# A nanobody interface on a DUF7718 family protein

A binder at this site on the DUF7718 family protein from Halorussus had to reconcile three kinds of chemistry. A strand offered backbone hydrogen bonds among aromatic side chains, a loop presented a largely nonpolar surface, and a helix placed acidic and basic groups close together. The structures and outcomes described here all came from computation, and none was measured in an assay.

Target sequence: MPTFNYRYGVGSYRAKEYQIGVRAEPEVYDRESFAVVLFYTRSNGEYVEVAKIDDSEHEEGTVHFDRYYRADGANRKDFDVDVDSLFEAEDLVKDNWRRYARLYEENHEGQD

Starting nanobody: EVQLVESGGGLVQAGGSLRLSCVASGITANIDRMAWYRQPPGNERDWVATIVGTLKSYADSVKGRFTVSRDNAKNTLYLQMNSLEPEDTATYYCWDIRRNIWGQGTLVTVSS

Folding the sequences together gives this model.
Amino acid sequence: MPTFNYRYGVGSYRAKEYQIGVRAEPEVYDRESFAVVLFYTRSNGEYVEVAKIDDSEHEEGTVHFDRYYRADGANRKDFDVDVDSLFEAEDLVKDNWRRYARLYEENHEGQD
Amino acid sequence: EVQLVESGGGLVQAGGSLRLSCVASGITANIDRMAWYRQPPGNERDWVATIVGTLKSYADSVKGRFTVSRDNAKNTLYLQMNSLEPEDTATYYCWDIRRNIWGQGTLVTVSS
Repeated sequence: MPTFNYRYGVGSYRAKEYQIGVRAEPEVYDRESFAVVLFYTRSNGEYVEVAKIDDSEHEEGTVHFDRYYRADGANRKDFDVDVDSLFEAEDLVKDNWRRYARLYEENHEGQD
Repeated sequence: EVQLVESGGGLVQAGGSLRLSCVASGITANIDRMAWYRQPPGNERDWVATIVGTLKSYADSVKGRFTVSRDNAKNTLYLQMNSLEPEDTATYYCWDIRRNIWGQGTLVTVSS
């Protein structure tokens, strides 16, 4: 599990405890980059990312959404996210976490 | 013009309990996204706990012993600390994440 500036639990879905983690480098209010991650930890300790918004540089743009909850999500970065700040990204994930969890389970059923 | 004031620190023997308070003044909006940090003597600030709305999380080192809570009517954030250990000795700070406001800190000393 990466180190987050802060994290918090958002709830349980199908016996998995989901959390949001926020990291920014070098720090939240003097940042060059950020990520907002929806995740859970498997019983064996494995860290599983379900969705992530971050601003790593890419040809398509800087802010992108990794929608791991889709069947092809591990191989795809979406640049359709309209967020202006770290806190807008956090709110988007927080407001939709259960939907992302449900879709993840539907598209990855039987993987853990 | 928002200010955070921590209180409730002091000297306590190992195994004891303390409740810290963080009173927010000058706020017309609720204290929705808050964290506790601590700074051991001669070290950097370490994340302790986060509360976002009713959602909570804790650093592994304090999980099960510390509880964060909020009283919106009093604009007050609390940290209940039980089963205190000498390693919990630190200055404890509350942080209003969205406003980037830190309190002045309250010192907790845990004697063995």

Residues were numbered sequentially along each chain, without an antibody numbering scheme. In the starting model, the binder's CDR2 and nearby framework lay along the target strand from N5 to V10. CDR3 met the target loop at V28 and Y29 and, with CDR1, reached the helix bearing F87, E90, D91 and K94. Each candidate carried one change to the binder and was compared with the current lead, initially the starting nanobody.

## The target's loop and strand

The first candidate, N100R, replaced a CDR3 asparagine that rested against the target's Y29. The change was expected to hurt binding and was not kept. The complex could no longer be modelled with confidence, perhaps because the long, positive side chain fitted poorly where a compact one had been.

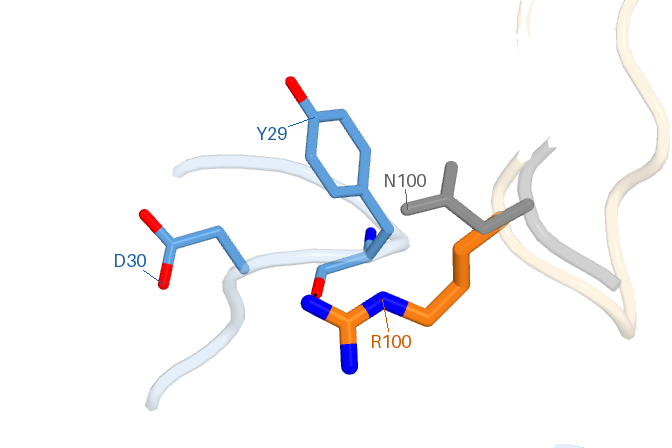
N100R is shown near the target's Y29 and D30, with the old side chain in gray, the new one in orange and target residues in blue. In every panel, a dashed line is a polar contact in that particular model; some don't hold up in repeat predictions, and the text doesn't count them.

In CDR2, T50L replaced a threonine that hydrogen-bonded to the backbone of the target's R7 and touched Y8. Predicted binding was about the same, so the lead stood. Leucine kept the Y8 contact but lost the hydrogen bond, and the binder's Y37 and W47 lost their contacts with the strand. Meanwhile, the binder's R33 and L55 gained contact with F87 and K94, respectively, and its D32 came near the like-charged D91 of the target. Gains and losses may have roughly cancelled.

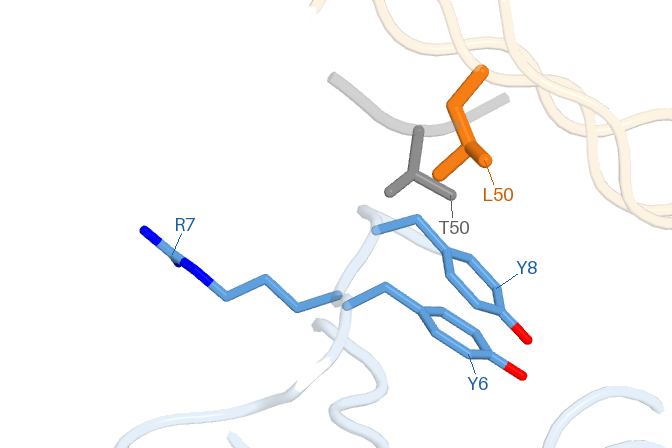
T50L is shown with the target's Y6, R7 and Y8.

N100H put an imidazole ring in place of the asparagine beside the target's Y29. This too was expected to hurt, and it was dropped. No reliable binding mode emerged. Histidine and arginine are both larger than asparagine, which suggested limited room at this position.

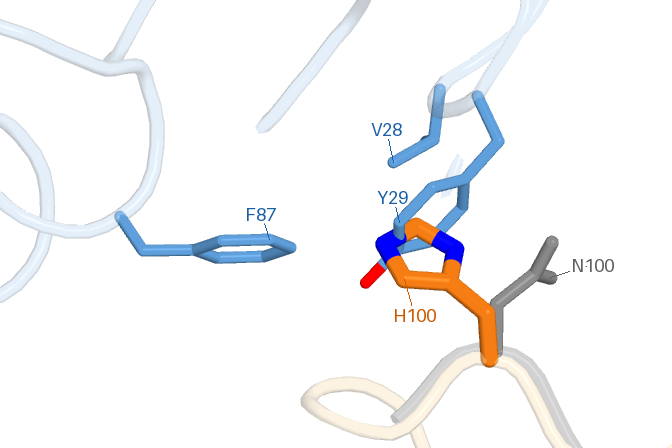
N100H, laid onto the earlier design's pose, is shown with the target's V28, Y29 and F87.

S57P changed a CDR2 serine that lay against the target's Y8. The expected effect was harmful, and serine stayed. The binder's placement became uncertain. Proline restricts backbone angles and lacks an amide hydrogen, either of which could have disturbed a segment running alongside a strand.

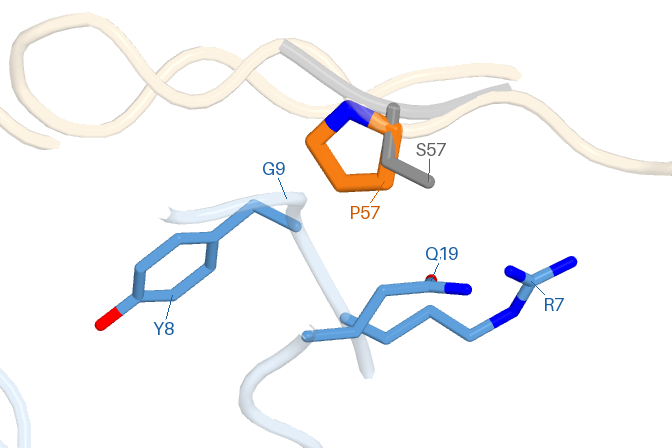
S57P, laid onto the earlier design's pose, is shown with the target's R7, Y8, G9 and Q19.

## CDR2 and the aromatic residues facing CDR3

Y58F removed the hydroxyl from a CDR2 tyrosine whose backbone hydrogen-bonded to the target's R7. It was expected to help, and this candidate became the current lead. Phenylalanine kept the same backbone bond, so the contacts did not explain the gain. An indirect effect on the shape of CDR2 was one possibility.

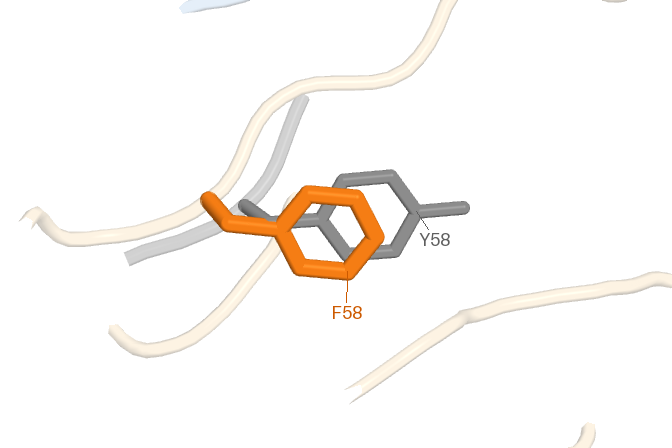
Y58F is shown with no target residue close enough to be drawn.

The next change, I97L, exchanged one isomer for another in CDR3. The isoleucine nestled against the target's Y6 and F87, while its backbone hydrogen-bonded to Y29. Leucine was expected to hurt greatly and was rejected. The model gave no dependable arrangement of the two proteins. Because size and hydrophobicity were nearly unchanged, the likely issue was shape: isoleucine branches at the β-carbon, and leucine one carbon farther out.

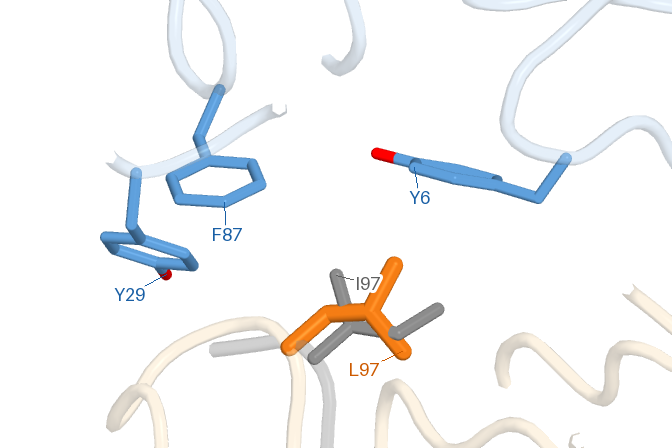
I97L is shown with the target's Y6, Y29 and F87.

L55Y introduced an aromatic ring where a CDR2 leucine had contacted the target's Y8 and V10. A large loss of binding was predicted, leaving the lead unchanged. No trustworthy complex was obtained. The rigid ring and its hydroxyl may have been too bulky or too polar for a patch that accommodated leucine.

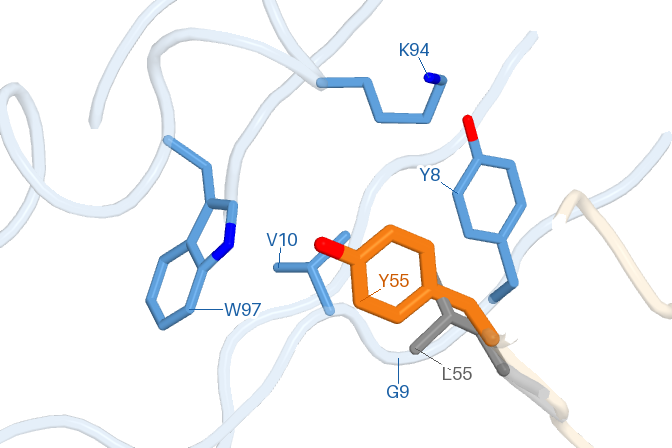
L55Y is shown with the target's Y8, G9, V10, K94 and W97.

With T50D, a carboxylate replaced the threonine that bonded to the target's R7 backbone and touched Y8. This was expected to hurt severely, and it was discarded. The binder could not be placed with confidence. Leucine had given up the same hydrogen bond at little net cost, so the more plausible problem was burying a charge against the strand.

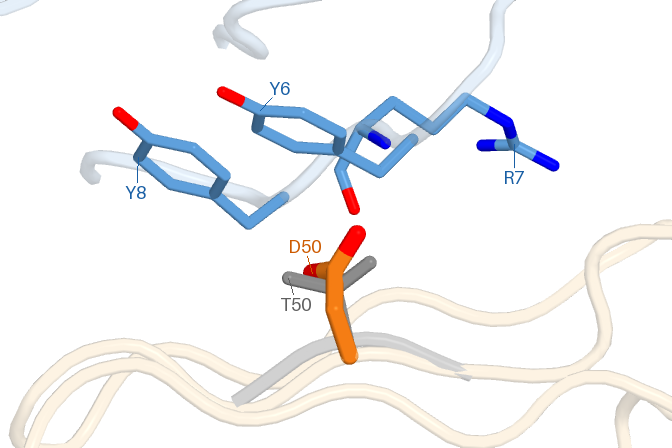
T50D, laid onto the earlier design's pose, is shown with the target's Y6, R7 and Y8.

F58P altered the lead's new phenylalanine, whose backbone bonded to the target's R7. The prediction was much poorer, and phenylalanine was retained. The binding geometry was unresolved. Proline may have disrupted the backbone bond that tyrosine and phenylalanine both supported, although it also removed their aromatic ring.

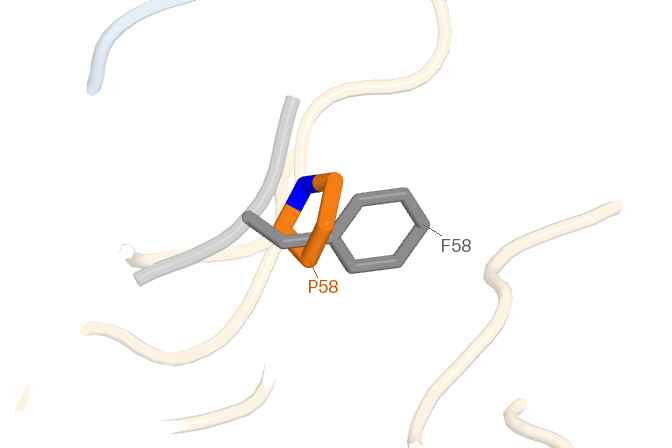
F58P is laid onto the earlier design's pose, with no target residue close enough to be drawn.

## The CDR3 loop and the strand edge

I97P replaced the isoleucine that met the target's Y6 and F87 and made a backbone bond to Y29. It was expected to hurt badly and was not carried forward. No convincing complex was modelled. Proline probably supplied too little nonpolar surface, and it may also have bent the backbone away from Y29.

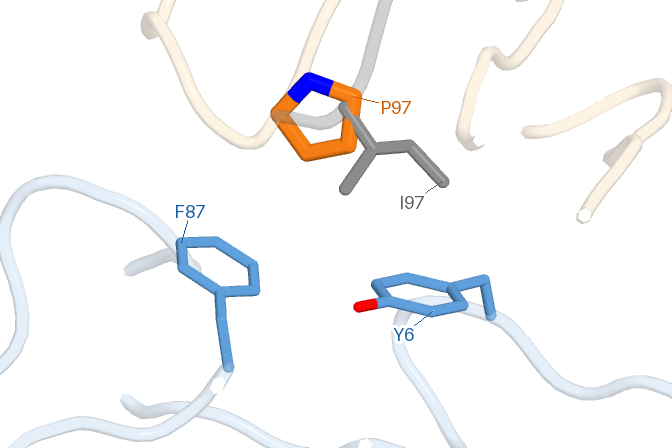
I97P is shown with the target's Y6 and F87.

S57P was then made in the lead carrying Y58F, where the serine both touched the target's Y8 and hydrogen-bonded to Q19. Here the expected harm was large, and serine again stayed. The interface was once more uncertain. Loss of the Q19 bond could have added to the backbone constraint inferred earlier.

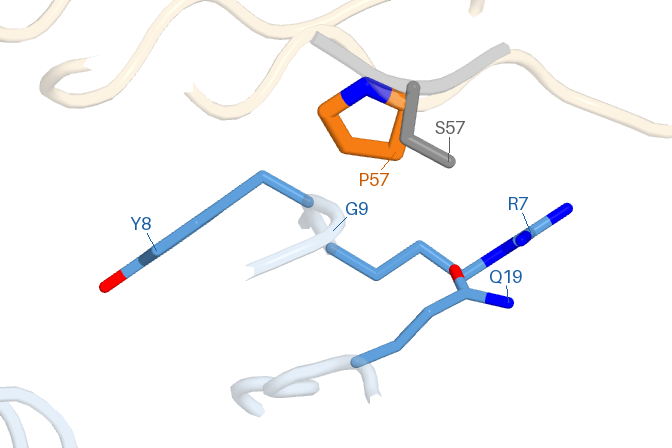
S57P, laid onto the earlier design's pose, is shown with the target's R7, Y8, G9 and Q19.

R99I substituted a branched hydrocarbon for a CDR3 arginine that only grazed the target's Y29. The change was expected to hurt, so it was set aside. The binder's position became unreliable, a result that so slight a contact did not explain. The arginine may have mattered to the loop's own conformation.

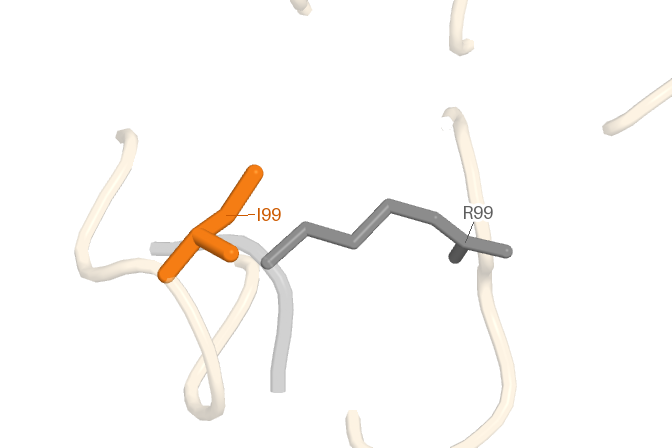
R99I is shown with no target residue close enough to be drawn.

I97R brought a long, charged side chain to the isoleucine's place against the target's Y6 and F87. Binding was expected to suffer greatly, and the lead remained. The model settled on no credible complex. A guanidinium group is costly to bury among nonpolar residues, and the three substitutions together suggested a pocket selective for isoleucine's shape as well as its hydrophobicity.

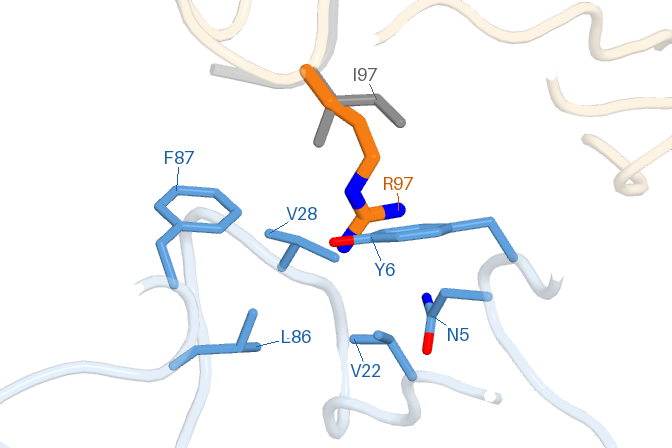
I97R, laid onto the earlier design's pose, is shown with the target's N5, Y6, V22, V28, L86 and F87.

In K56Y, tyrosine replaced a CDR2 lysine that shared a backbone-to-backbone hydrogen bond with the target's G9. This was expected to help greatly, and K56Y/Y58F became the current lead. The tyrosine only brushed Y8 and G9, so direct contacts did not account for the improvement. Tyrosine generally favors strand conformations and may have steadied this part of CDR2.

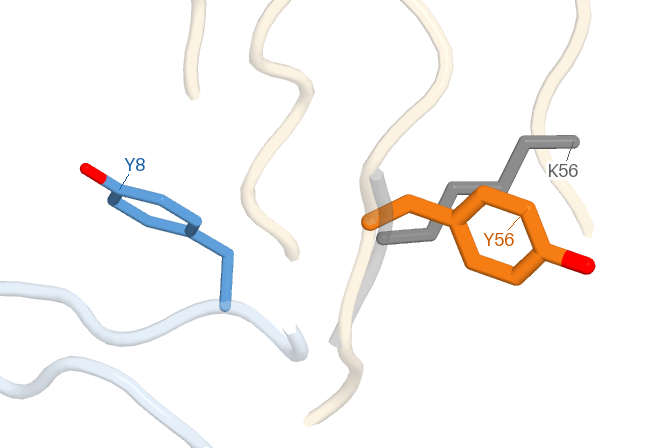
K56Y is shown with the target's Y8.

## Charged positions around the loop, helix and strand

N100D exchanged the asparagine beside the target's Y29 for its acidic counterpart. It was expected to make little difference, and asparagine was kept. Aspartate preserved the Y29 contact. Its near-identical size supported the inference from arginine and histidine that this position preferred a compact side chain.

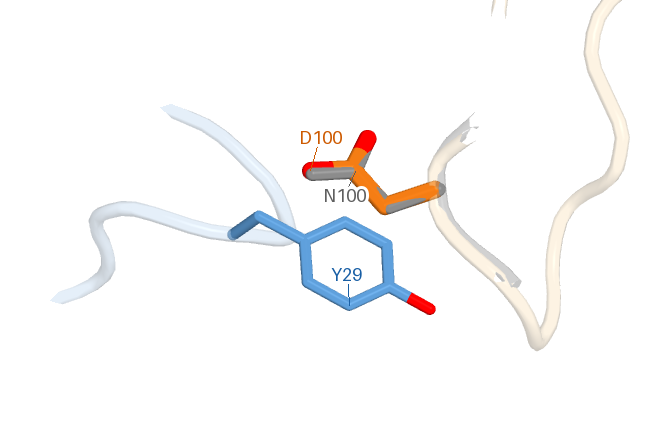
N100D is shown with the target's Y29.

R33E reversed the charge of a CDR1 arginine that formed salt bridges with the target's E90 and D91 but also lay near the positive K94. The reversal was expected to help, and it joined the current lead. Glutamate hydrogen-bonded to the target's Y6, although it sat near the negative E90. Elsewhere, the binder's S57 gained contact with R7, its W95 lost contact with Y6, and its R98 came near K94. The new hydrogen bond and less crowding of positive charge may have outweighed the lost salt bridges.

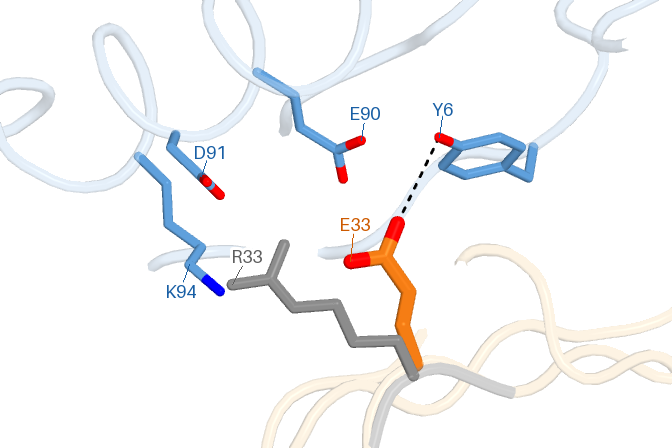
R33E is shown with the target's Y6, E90, D91 and K94.

R98E made the same reversal in CDR3. This arginine formed salt bridges with the target's E90 and D91, lay against F87 and near K94, and bonded to Y29 through its backbone. The change was expected to hurt substantially and was rejected. The proteins could not be confidently positioned together. With R33 already replaced, glutamate here probably left the acidic pair facing repulsion and without a positive partner from the binder.

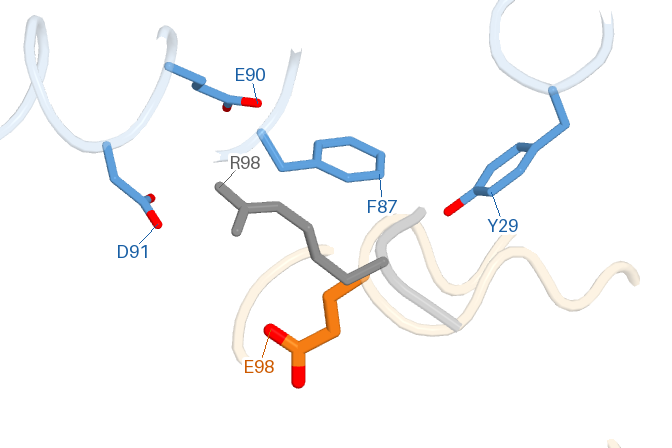
R98E, laid onto the earlier design's pose, is shown with the target's Y29, F87, E90 and D91.

A59P changed a CDR2 alanine in marginal contact with the target's R7. It was expected neither to help nor to hurt appreciably, and it was not adopted. Proline kept that slight contact, while the binder's W47 lost touch with N5 and its D60 lost a salt bridge to R7. This position apparently lay far enough beyond the bonded stretch of CDR2 to tolerate proline.

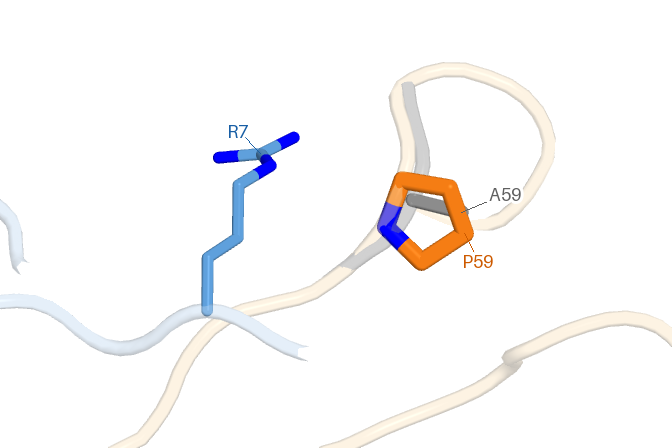
A59P is shown with the target's R7.

## The whole interface

The best design was R33E/K56Y/Y58F, which was predicted to bind far better than the starting nanobody. Its interface was modelled with confidence and included the backbone bond between the binder's Y56 and the target's G9.

Final sequence: EVQLVESGGGLVQAGGSLRLSCVASGITANIDEMAWYRQPPGNERDWVATIVGTLYSFADSVKGRFTVSRDNAKNTLYLQMNSLEPEDTATYYCWDIRRNIWGQGTLVTVSS

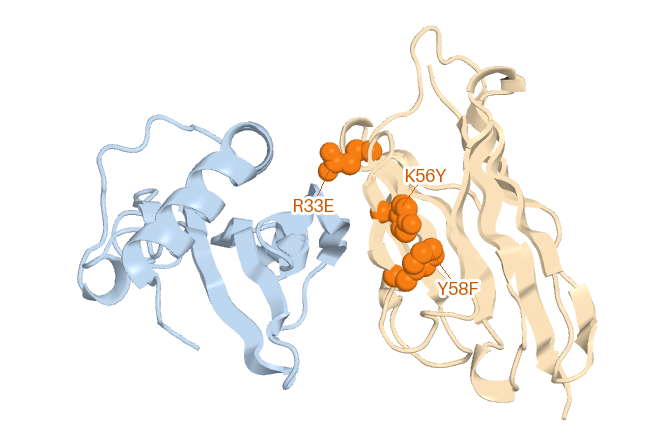
The whole final complex is shown with the target in pale blue, the binder in pale orange and the side chains that differ from the start as orange spheres.

Along the target's strand, the predictions favored a CDR2 able to hydrogen-bond with R7 and G9. The preferred binder residues were leucine at 55 against Y8 and V10, tyrosine at 56, serine at 57 and phenylalanine at 58, with an uncharged threonine or leucine at 50. Proline at 57 or 58, tyrosine at 55 and aspartate at 50 were the changes to avoid.

Around the target's Y6, Y29 and F87, the predictions favored isoleucine at binder position 97, where even leucine was a poor substitute, along with arginine over isoleucine at 99 and a compact asparagine or aspartate at 100. At the helix, they favored arginine at 98 to pair with the target's E90 and D91, and glutamate at 33, within hydrogen-bonding reach of the target's Y6. The preferred charge therefore depended on the exact position, even on the same face of the helix.